# Mutating a nanobody against a bacterial DUF4258 protein

A glutamate projects from a helix of the target, a bacterial DUF4258 domain-containing protein, with a second glutamate one turn away. An alanine and a leucine form a nonpolar patch beside them, and loops and strands complete the site.

Target sequence: MLTVNSQNNLPIRLTEERWQHITKRHPEMITQQAEVLETVSAPETIQAGDSGELLAVRFYPQTPLTSKFLVVAYREVTADDGFILTAYFTNRPSTRRVTLWTQ

Starting nanobody (VHH): EVQLVESGGGLVQPGRSLTLSCAASGFTISTYYMGWYRQAPGKQRELVAAILRRAIIYADSVKGRFTISRDNAKNSIYLQMNSLRPEDTALYYCAARKSGGYNLYWGQGTQVTVSS

Folding the sequences together gives this model.
């Protein structure tokens, strides 16, 4: 299990089971675990998700899929507990979501 | 040719410290994701620490005890391991890849054994 601090300095966990779920749905993520953790720890923006989750967003000029934004959905449950829900690449992050934080 | 050469492993008592080194050749480490992995007998290889361009990552089991660092002038990374425990016993590998790449380059590994 790996943990990074979010932009709000809260611990965010990535479990083995959660990682297996992410890579099953998004096979291109298999080699990108470090980038997922980097995006939570050092996002360029954070957007509000539809169900109370946070979306950390960071641009990567090189990925297995060319230049992409990486979006990591996560929750800050308590001051000592948070976890990553999912991660995916996109050409364009949402333009409709509320931006909660920007670098 | 890309090469990673680990050194600094050994047998140490619990509670003691050890510093691992990894010298890289054939590429410049400053633009790479660099890291330490370990593999205990019968277990899968796991990430211990990584130094990325914008973040440093630690496994929960080593956070607060281990420190990864980079010396670009020596083209090397290090792992300072403090408060060693028997469960830290493993073969430790240096690893490198470009951001967004899928090819991990591996060293041959250096053995760390923590035993009373």
């Amino acid at each position: 299990m790996l943990t990074v601090n979010s932009q709000n300095n809260l611990p965010i966990r990535l479990t083995e089971e959660r990682w297996q779920h992410i890579t099953k749905r998004h096979p291109e993520m298999i080699t990108q675990q470090a980038e997922v953790l980097e995006t939570v720890s050092a996002p360029e923006t954070i957007q509000a998700g539809d169900s109370g989750e946070l979306l950390a967003v960071r641009f990567y000029p090189q990925t297995p899929l060319t230049s992409k934004f990486l979006v990591v959905a996560y929750r800050e449950v308590t001051a000592d507990d948070g976890f990553i829900l999912t991660a995916y690449f996109t050409n364009r992050p949402s333009t409709r979501r509320v931006t909660l934080w920007t670098q | 040719e890309v090469q990673l050469v680990e050194s600094g492993g050994g047998l140490v008592q619990p509670g003691r410290s050890l510093t691992l080194s990894c010298a890289a050749s054939g590429f410049t480490i400053s633009t790479y994701y660099m890291g330490w992995y370990r593999q205990a007998p019968g277990k899968q290889r796991e990430l211990v620490a990584a130094i990325l361009r914008r973040a440093i990552i630690y496994a929960d089991s080593v956070k607060g005890r281990f420190t990864i660092s980079r010396d670009n002038a020596k083209n090397s990374i290090y792992l300072q391991m403090n408060s060693l425990r028997p469960e830290d016993t493993a073969l430790y590998y240096c690893a490198a890849r470009k951001s967004g790449g899928y090819n991990l380059y591996w060293g041959q590994g250096t053995q760390v054994t923590v035993s009373s």

All structures and binding outcomes here were computed from predicted interfaces, and none was measured. Numbering is sequential along each chain and follows no antibody scheme.

In the starting model, the binder's three complementarity-determining regions (CDRs) gathered around the helix carrying target Ala34, Glu35, Leu37 and Glu38, while its framework met target Leu2 and Thr3. Each step mutated the reference, meaning the best design so far, and was compared with it.

## Step 1: Ile57Asp

The Ile57Asp variant's predicted binding was weaker than that of the reference. In CDR2, Ile57 had rested against target Leu37, whereas the variant could not be placed reliably. A carboxylate probably suited this nonpolar patch poorly, and isoleucine stayed.

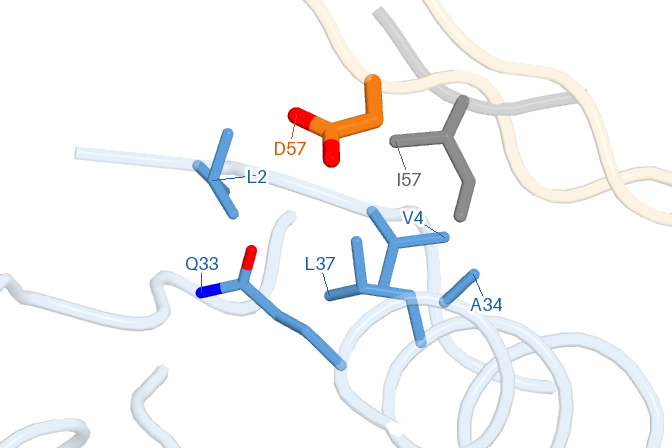
Ile57Asp, with the old side chain gray, the new one orange, and target Leu2, Val4, Ala34 and Leu37 blue. In every panel, a dashed line is a polar contact in that particular model; the description keeps to bonds found in a majority of the models.

## Step 2: Tyr33Arg

Against the reference, Tyr33Arg ranked lower for predicted binding. Tyr33 in CDR1 had contacted target Ala34 and Glu35 and hydrogen-bonded to Glu38. Arginine gave no dependable arrangement and was dropped, suggesting that nearby acids were not enough to accommodate a long cation.

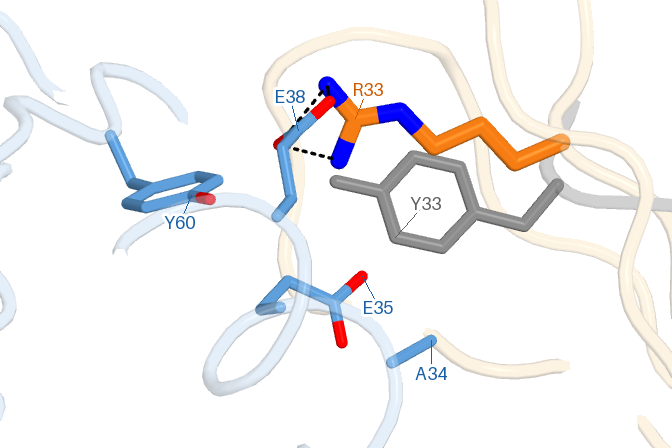
Tyr33Arg beside target Ala34, Glu35, Glu38 and Tyr60.

## Step 3: Ser99Thr

For Ser99Thr, the computation gave weaker binding. Ser99 in CDR3 had only grazed target Glu35, Tyr60 and Gln62, and the variant's placement was uncertain, so the contacts did not explain the loss. Serine remained.

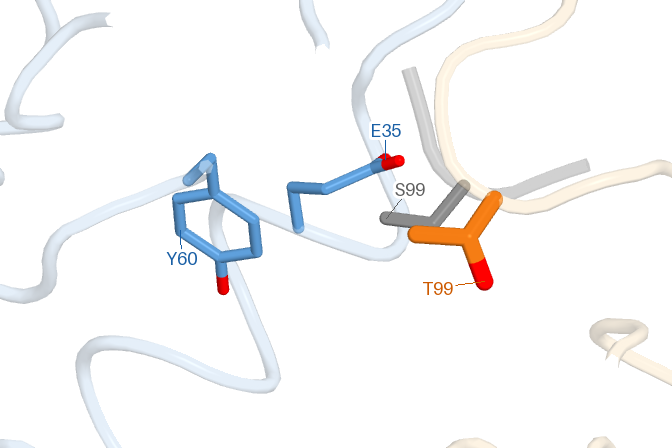
Ser99Thr near target Glu35 and Tyr60.

## Step 4: Arg97Gln

The predicted binding outlook for Arg97Gln was negative. Arg97 in CDR3 had formed a salt bridge with target Glu35, which neutral glutamine could not reproduce. That likely cost the variant, which had no convincing docked structure and was set aside.

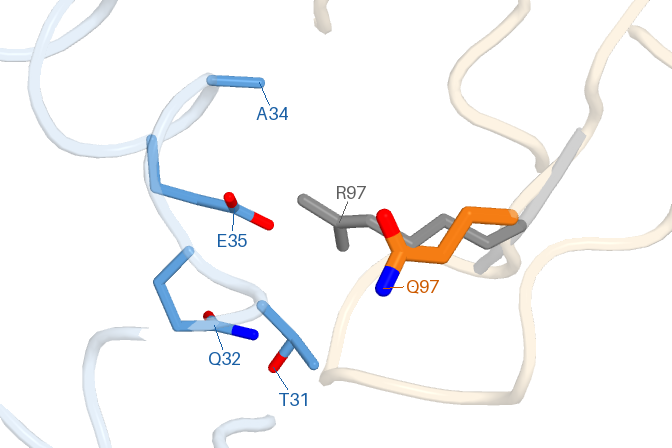
Arg97Gln laid onto the earlier design's pose, with target Thr31, Gln32, Ala34 and Glu35.

## Step 5: Tyr33Val

Next to the reference, Tyr33Val was predicted to bind better. Valine gave up tyrosine's packing and its hydrogen bond to target Glu38, and only brushed Glu35. Elsewhere, binder Leu52 gained contact with target Glu35, and binder Asp60 with target Leu2 and the Thr3 backbone, although binder Gly100 lost its backbone hydrogen bond to target Glu35.

A side chain more compact than tyrosine or arginine may have let neighboring residues settle closer. This variant became the reference.

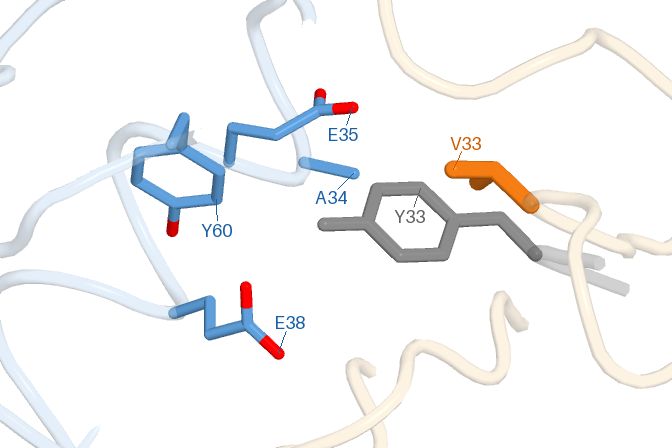
Tyr33Val beside target Ala34, Glu35, Glu38 and Tyr60.

## Step 6: Leu52Tyr

Modelled binding of Leu52Tyr was far weaker than that of the reference. Leu52 in CDR2 had nestled against target Ala34, Glu35 and Glu38. The variant found no reliable fit, perhaps because the ring crowded the helix, and leucine was kept.

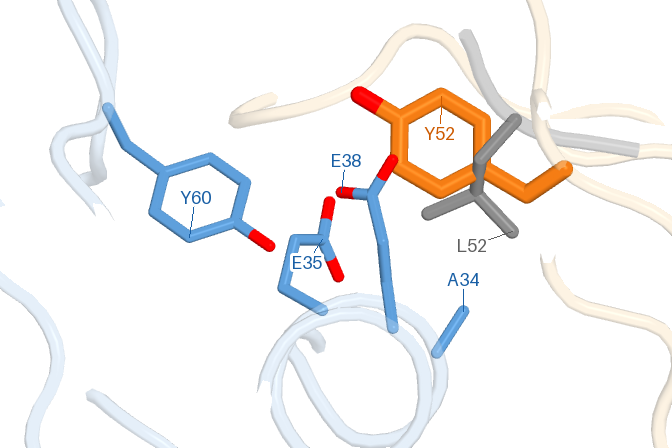
Leu52Tyr facing target Ala34, Glu35, Glu38 and Tyr60.

## Step 7: Leu52Arg

Leu52Arg ranked far below the reference for predicted binding. Arginine might in principle have paired with either target glutamate, yet no trustworthy complex emerged. Leucine, which stayed, probably matched the target's Ala34 methyl group and the nonpolar stems of those glutamates better.

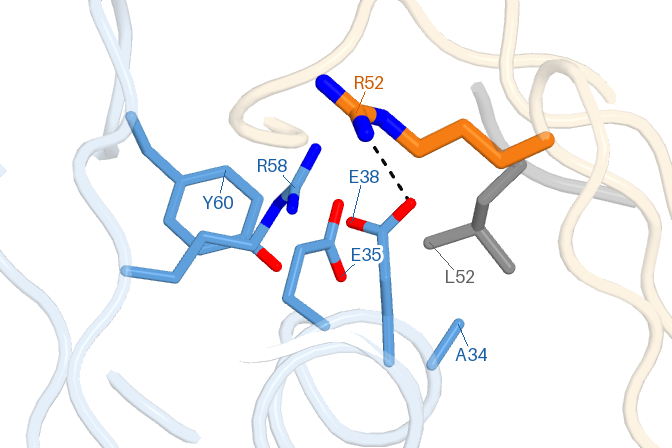
Leu52Arg with target Ala34, Glu35, Glu38, Arg58 and Tyr60.

## Step 8: Arg53Leu

Weaker binding was computed for Arg53Leu. In the reference, this CDR2 residue hydrogen-bonded through its backbone to target Glu38, which leucine scarcely reached. Side chains can influence backbone contacts by shifting a loop, as may have happened here. Arginine was retained.

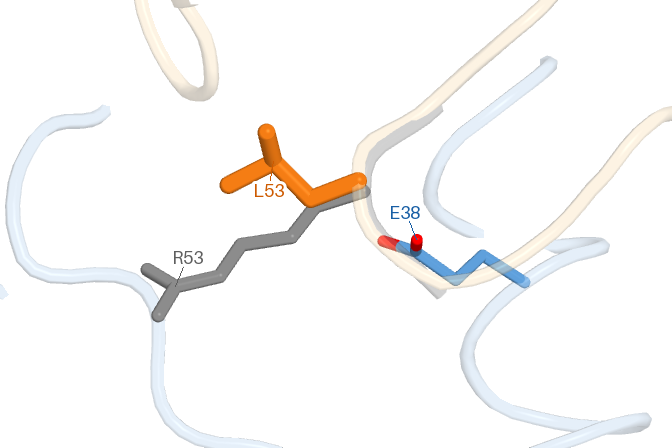
Arg53Leu next to target Glu38.

## Step 9: Leu52Tyr and Tyr102Leu

With Leu52Tyr and Tyr102Leu together, the predicted outlook was strongly negative. Leu52 had lain against the target helix, while Tyr102 in CDR3 had only skimmed target Thr31. The variant could not be positioned with confidence and was discarded. Leu52Tyr alone had already caused a large drop, leaving the effect of Tyr102Leu unresolved.

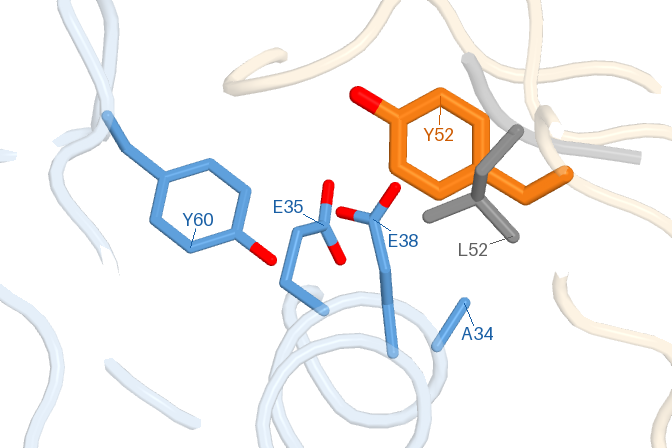
Leu52Tyr among target Ala34, Glu35, Glu38 and Tyr60.

## Step 10: Arg97Leu

Arg97Leu was expected to bind far worse than the reference. Besides its salt bridge to target Glu35, Arg97 now leaned on target Thr31 and hydrogen-bonded to its backbone. A leucine side chain could supply neither polar interaction, a likely reason for the drop. The variant had no dependable binding geometry and was not kept.

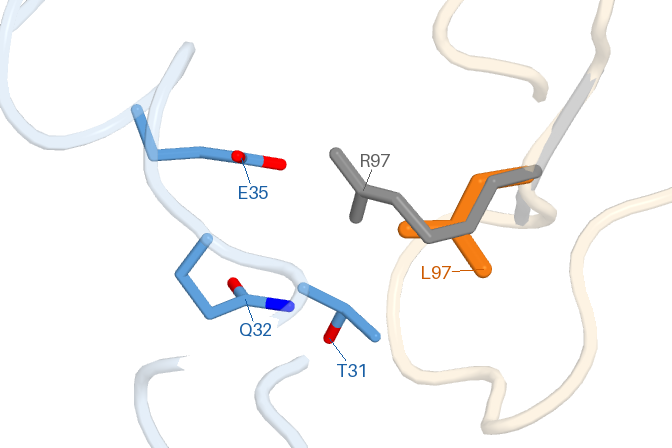
Arg97Leu laid onto the earlier design's pose, with target Thr31, Gln32 and Glu35.

## Step 11: Arg97Lys

The Arg97Lys variant's predicted binding was far stronger than that of the reference. Lysine preserved arginine's contacts with target Thr31 and Glu35. In addition, the backbone of binder Gly100 gained hydrogen bonds to target Gln32 and Glu35, and binder Asp60 bonded backbone to backbone with target Met1.

Together with the glutamine and leucine results, this suggested that positive charge mattered here, and that lysine's smaller head group let the loop seat more closely. The new reference carried Tyr33Val and Arg97Lys.

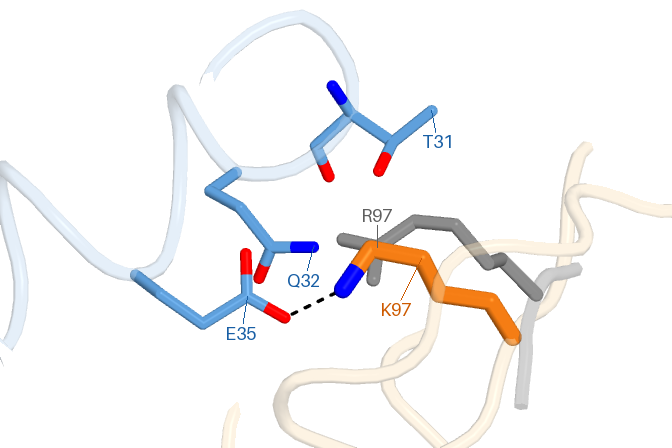
Arg97Lys beside target Thr31, Gln32 and Glu35.

## Step 12: Ser99Gln

Ser99Gln ranked below the reference for modelled binding. Glutamine packed against target Tyr60, where serine had made only glancing contact, so the added contact did not explain the result. Since threonine had also lost, the position seemed to prefer a small residue, and serine stayed.

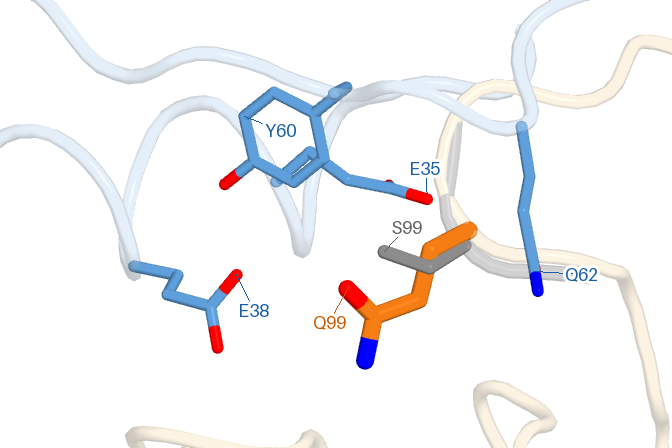
Ser99Gln near target Glu35, Glu38, Tyr60 and Gln62.

## Step 13: Gly100Asn

The computation gave much weaker binding for Gly100Asn. In CDR3, glycine's backbone hydrogen bonds to target Gln32, Glu35 and Thr63 gave way to packing against Gln62. A backbone bond to target Thr31 also moved from binder Gly101 to Tyr102. Glycine, which was retained, probably allowed a close approach that a side chain disturbed.

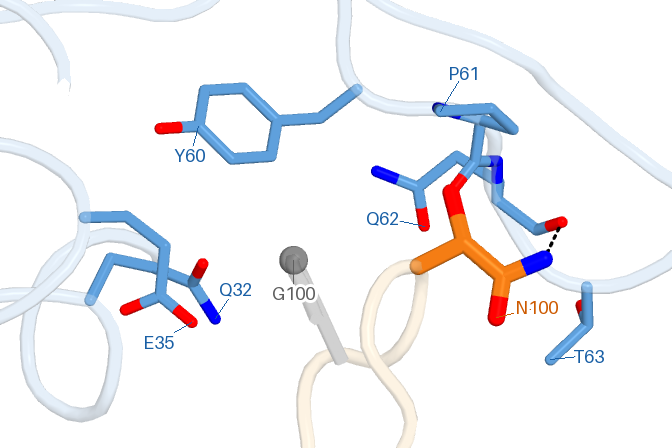
Gly100Asn with target Gln32, Glu35, Gln62 and Thr63.

## Step 14: Leu52Lys

The computed outlook for Leu52Lys was strongly negative. Leucine's fit against target Ala34, Glu35 and Glu38 was replaced by an uncertain placement. As with arginine, charge seemed a poor substitute for nonpolar packing, and the reference stood.

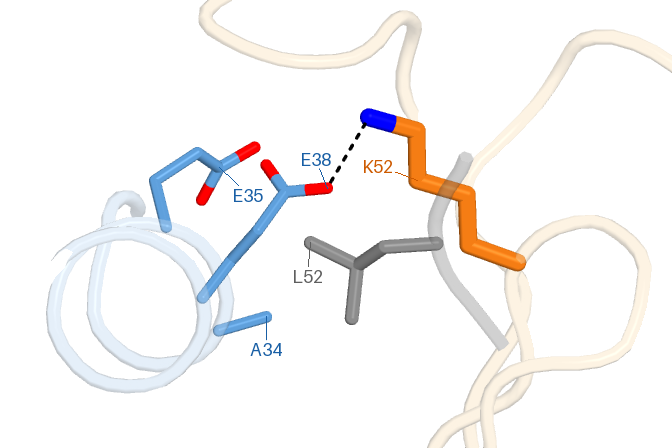
Leu52Lys facing target Ala34, Glu35 and Glu38.

## Step 15: Tyr102His

Tyr102His was predicted to bind about as well as the reference. Tyrosine here lay against target Glu28, Pro64 and Leu65, and histidine kept the Pro64 and Leu65 contacts. The smaller ring apparently sufficed but offered no advantage, so tyrosine remained.

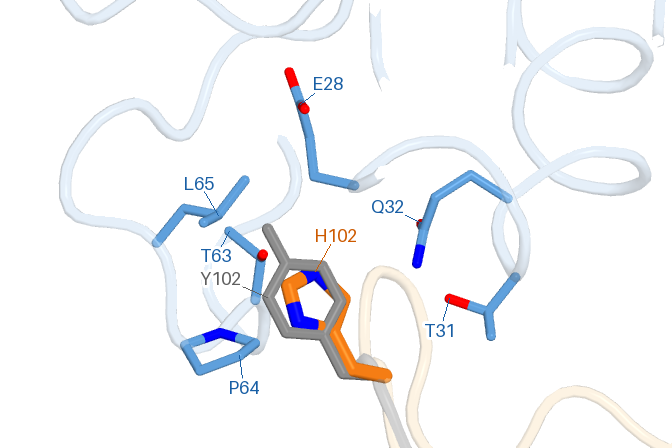
Tyr102His near target Glu28, Thr31, Pro64 and Leu65.

## Step 16: Ala50Val and Ala55Tyr

Predicted binding with Ala50Val and Ala55Tyr was far weaker than that of the reference. In CDR2, position 50 hardly met target Ala34 before or after. Tyr55 kept alanine's contact with target Glu38 and added packing and a hydrogen bond to Ser41.

Nearby, binder Ile57 gained contact with target Ala34, and binder Arg53 replaced Arg54 beside target Glu38 and Arg58. The added bulk may have displaced the loop, but neither mutation could be blamed alone. Both were dropped.

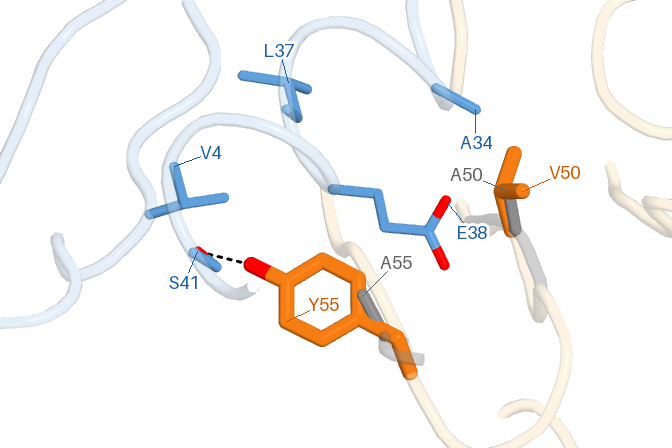
Ala50Val and Ala55Tyr with target Ala34, Leu37, Glu38 and Ser41.

## Step 17: Leu52Tyr

Leu52Tyr, now alongside Lys97, again ranked far below the reference for predicted binding. With leucine's packing on the target helix removed, no credible arrangement emerged. The improvement in CDR3 evidently did not make the ring acceptable, and leucine stayed.

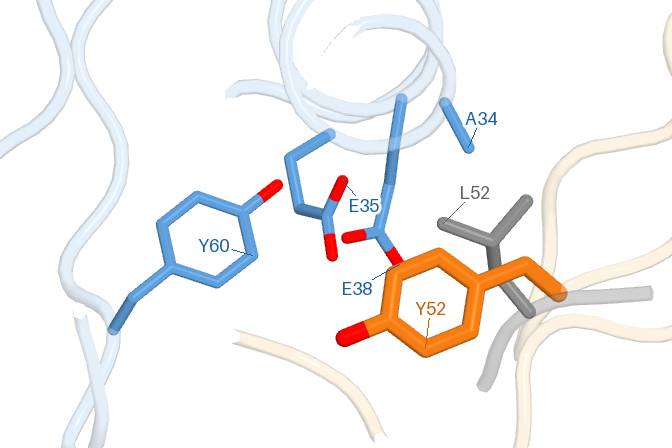
Leu52Tyr beside target Ala34, Glu35, Glu38 and Tyr60.

## Step 18: Tyr58Ile and Leu104Thr

Tighter binding was computed for Tyr58Ile with Leu104Thr. In CDR2, Tyr58 had only grazed target Leu2, whereas Ile58 formed a main-chain hydrogen bond with the backbone of target Thr3, perhaps helped by isoleucine's preference for extended strands. In CDR3, Thr104 lost leucine's contact with target Thr31 and found no stable replacement.

Binder Val33 gained packing against target Ala34, and binder Arg53 formed a salt bridge with target Glu38, though close to the like-charged target Arg58. Binder Arg54 released target Glu38, and binder Asp60 left target Leu2. Both mutations were carried forward, with their separate contributions unknown.

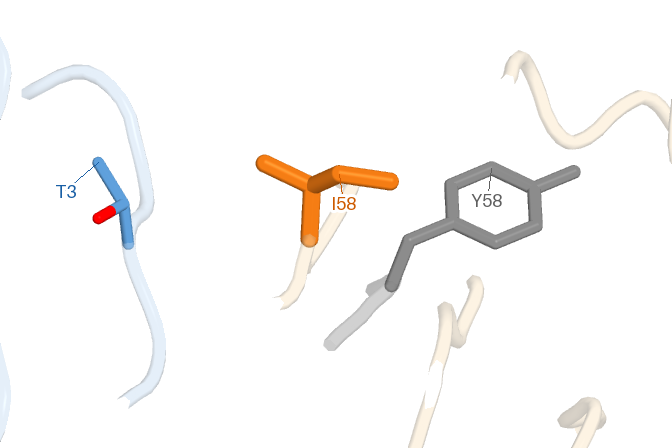
Tyr58Ile next to target Thr3.

## The resulting design

The best design combined Tyr33Val, Tyr58Ile, Arg97Lys and Leu104Thr. It ranked far above the start for predicted binding, and its interface was modelled with confidence.

Final sequence: EVQLVESGGGLVQPGRSLTLSCAASGFTISTYVMGWYRQAPGKQRELVAAILRRAIIIADSVKGRFTISRDNAKNSIYLQMNSLRPEDTALYYCAAKKSGGYNTYWGQGTQVTVSS

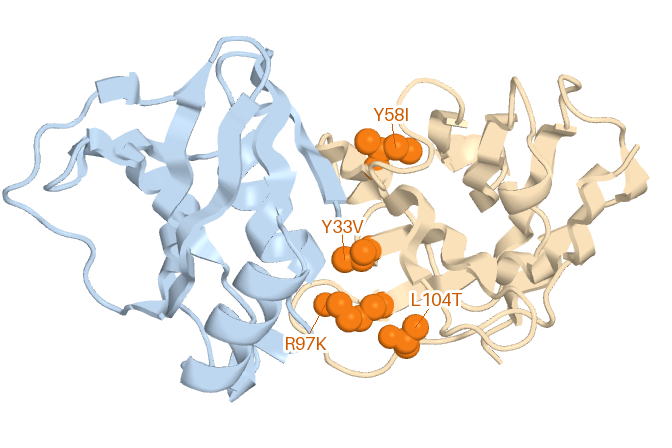
The whole final complex, with the target pale blue, the binder pale orange, and side chains that differ from the start as orange spheres.

## What this target wants from a binder

The predictions favored aliphatic packing against the helix, with binder Leu52 on target Ala34, Glu35 and Glu38, binder Ile57 on target Leu2, Val4, Ala34 and Leu37, and a compact valine at binder position 33. They favored positive charge at particular places, with binder Lys97 meeting target Glu35 and binder Arg53 meeting target Glu38.

Small residues suited CDR3, where Ser99 and the Gly100 backbone hydrogen-bonded to target Glu35. The backbones of binder Ile58 and Asp60 held the target's N-terminal segment, and binder position 102 accepted either tyrosine or histidine.

On the binder, the predictions argued against an aromatic ring or a cation at 52, arginine at 33, aspartate at 57, neutral replacements at 53 or 97, larger residues at 99 or 100, and enlarging 50 and 55 together. Neither an extra contact nor an extra positive charge near this acidic helix was enough to ensure better predicted binding.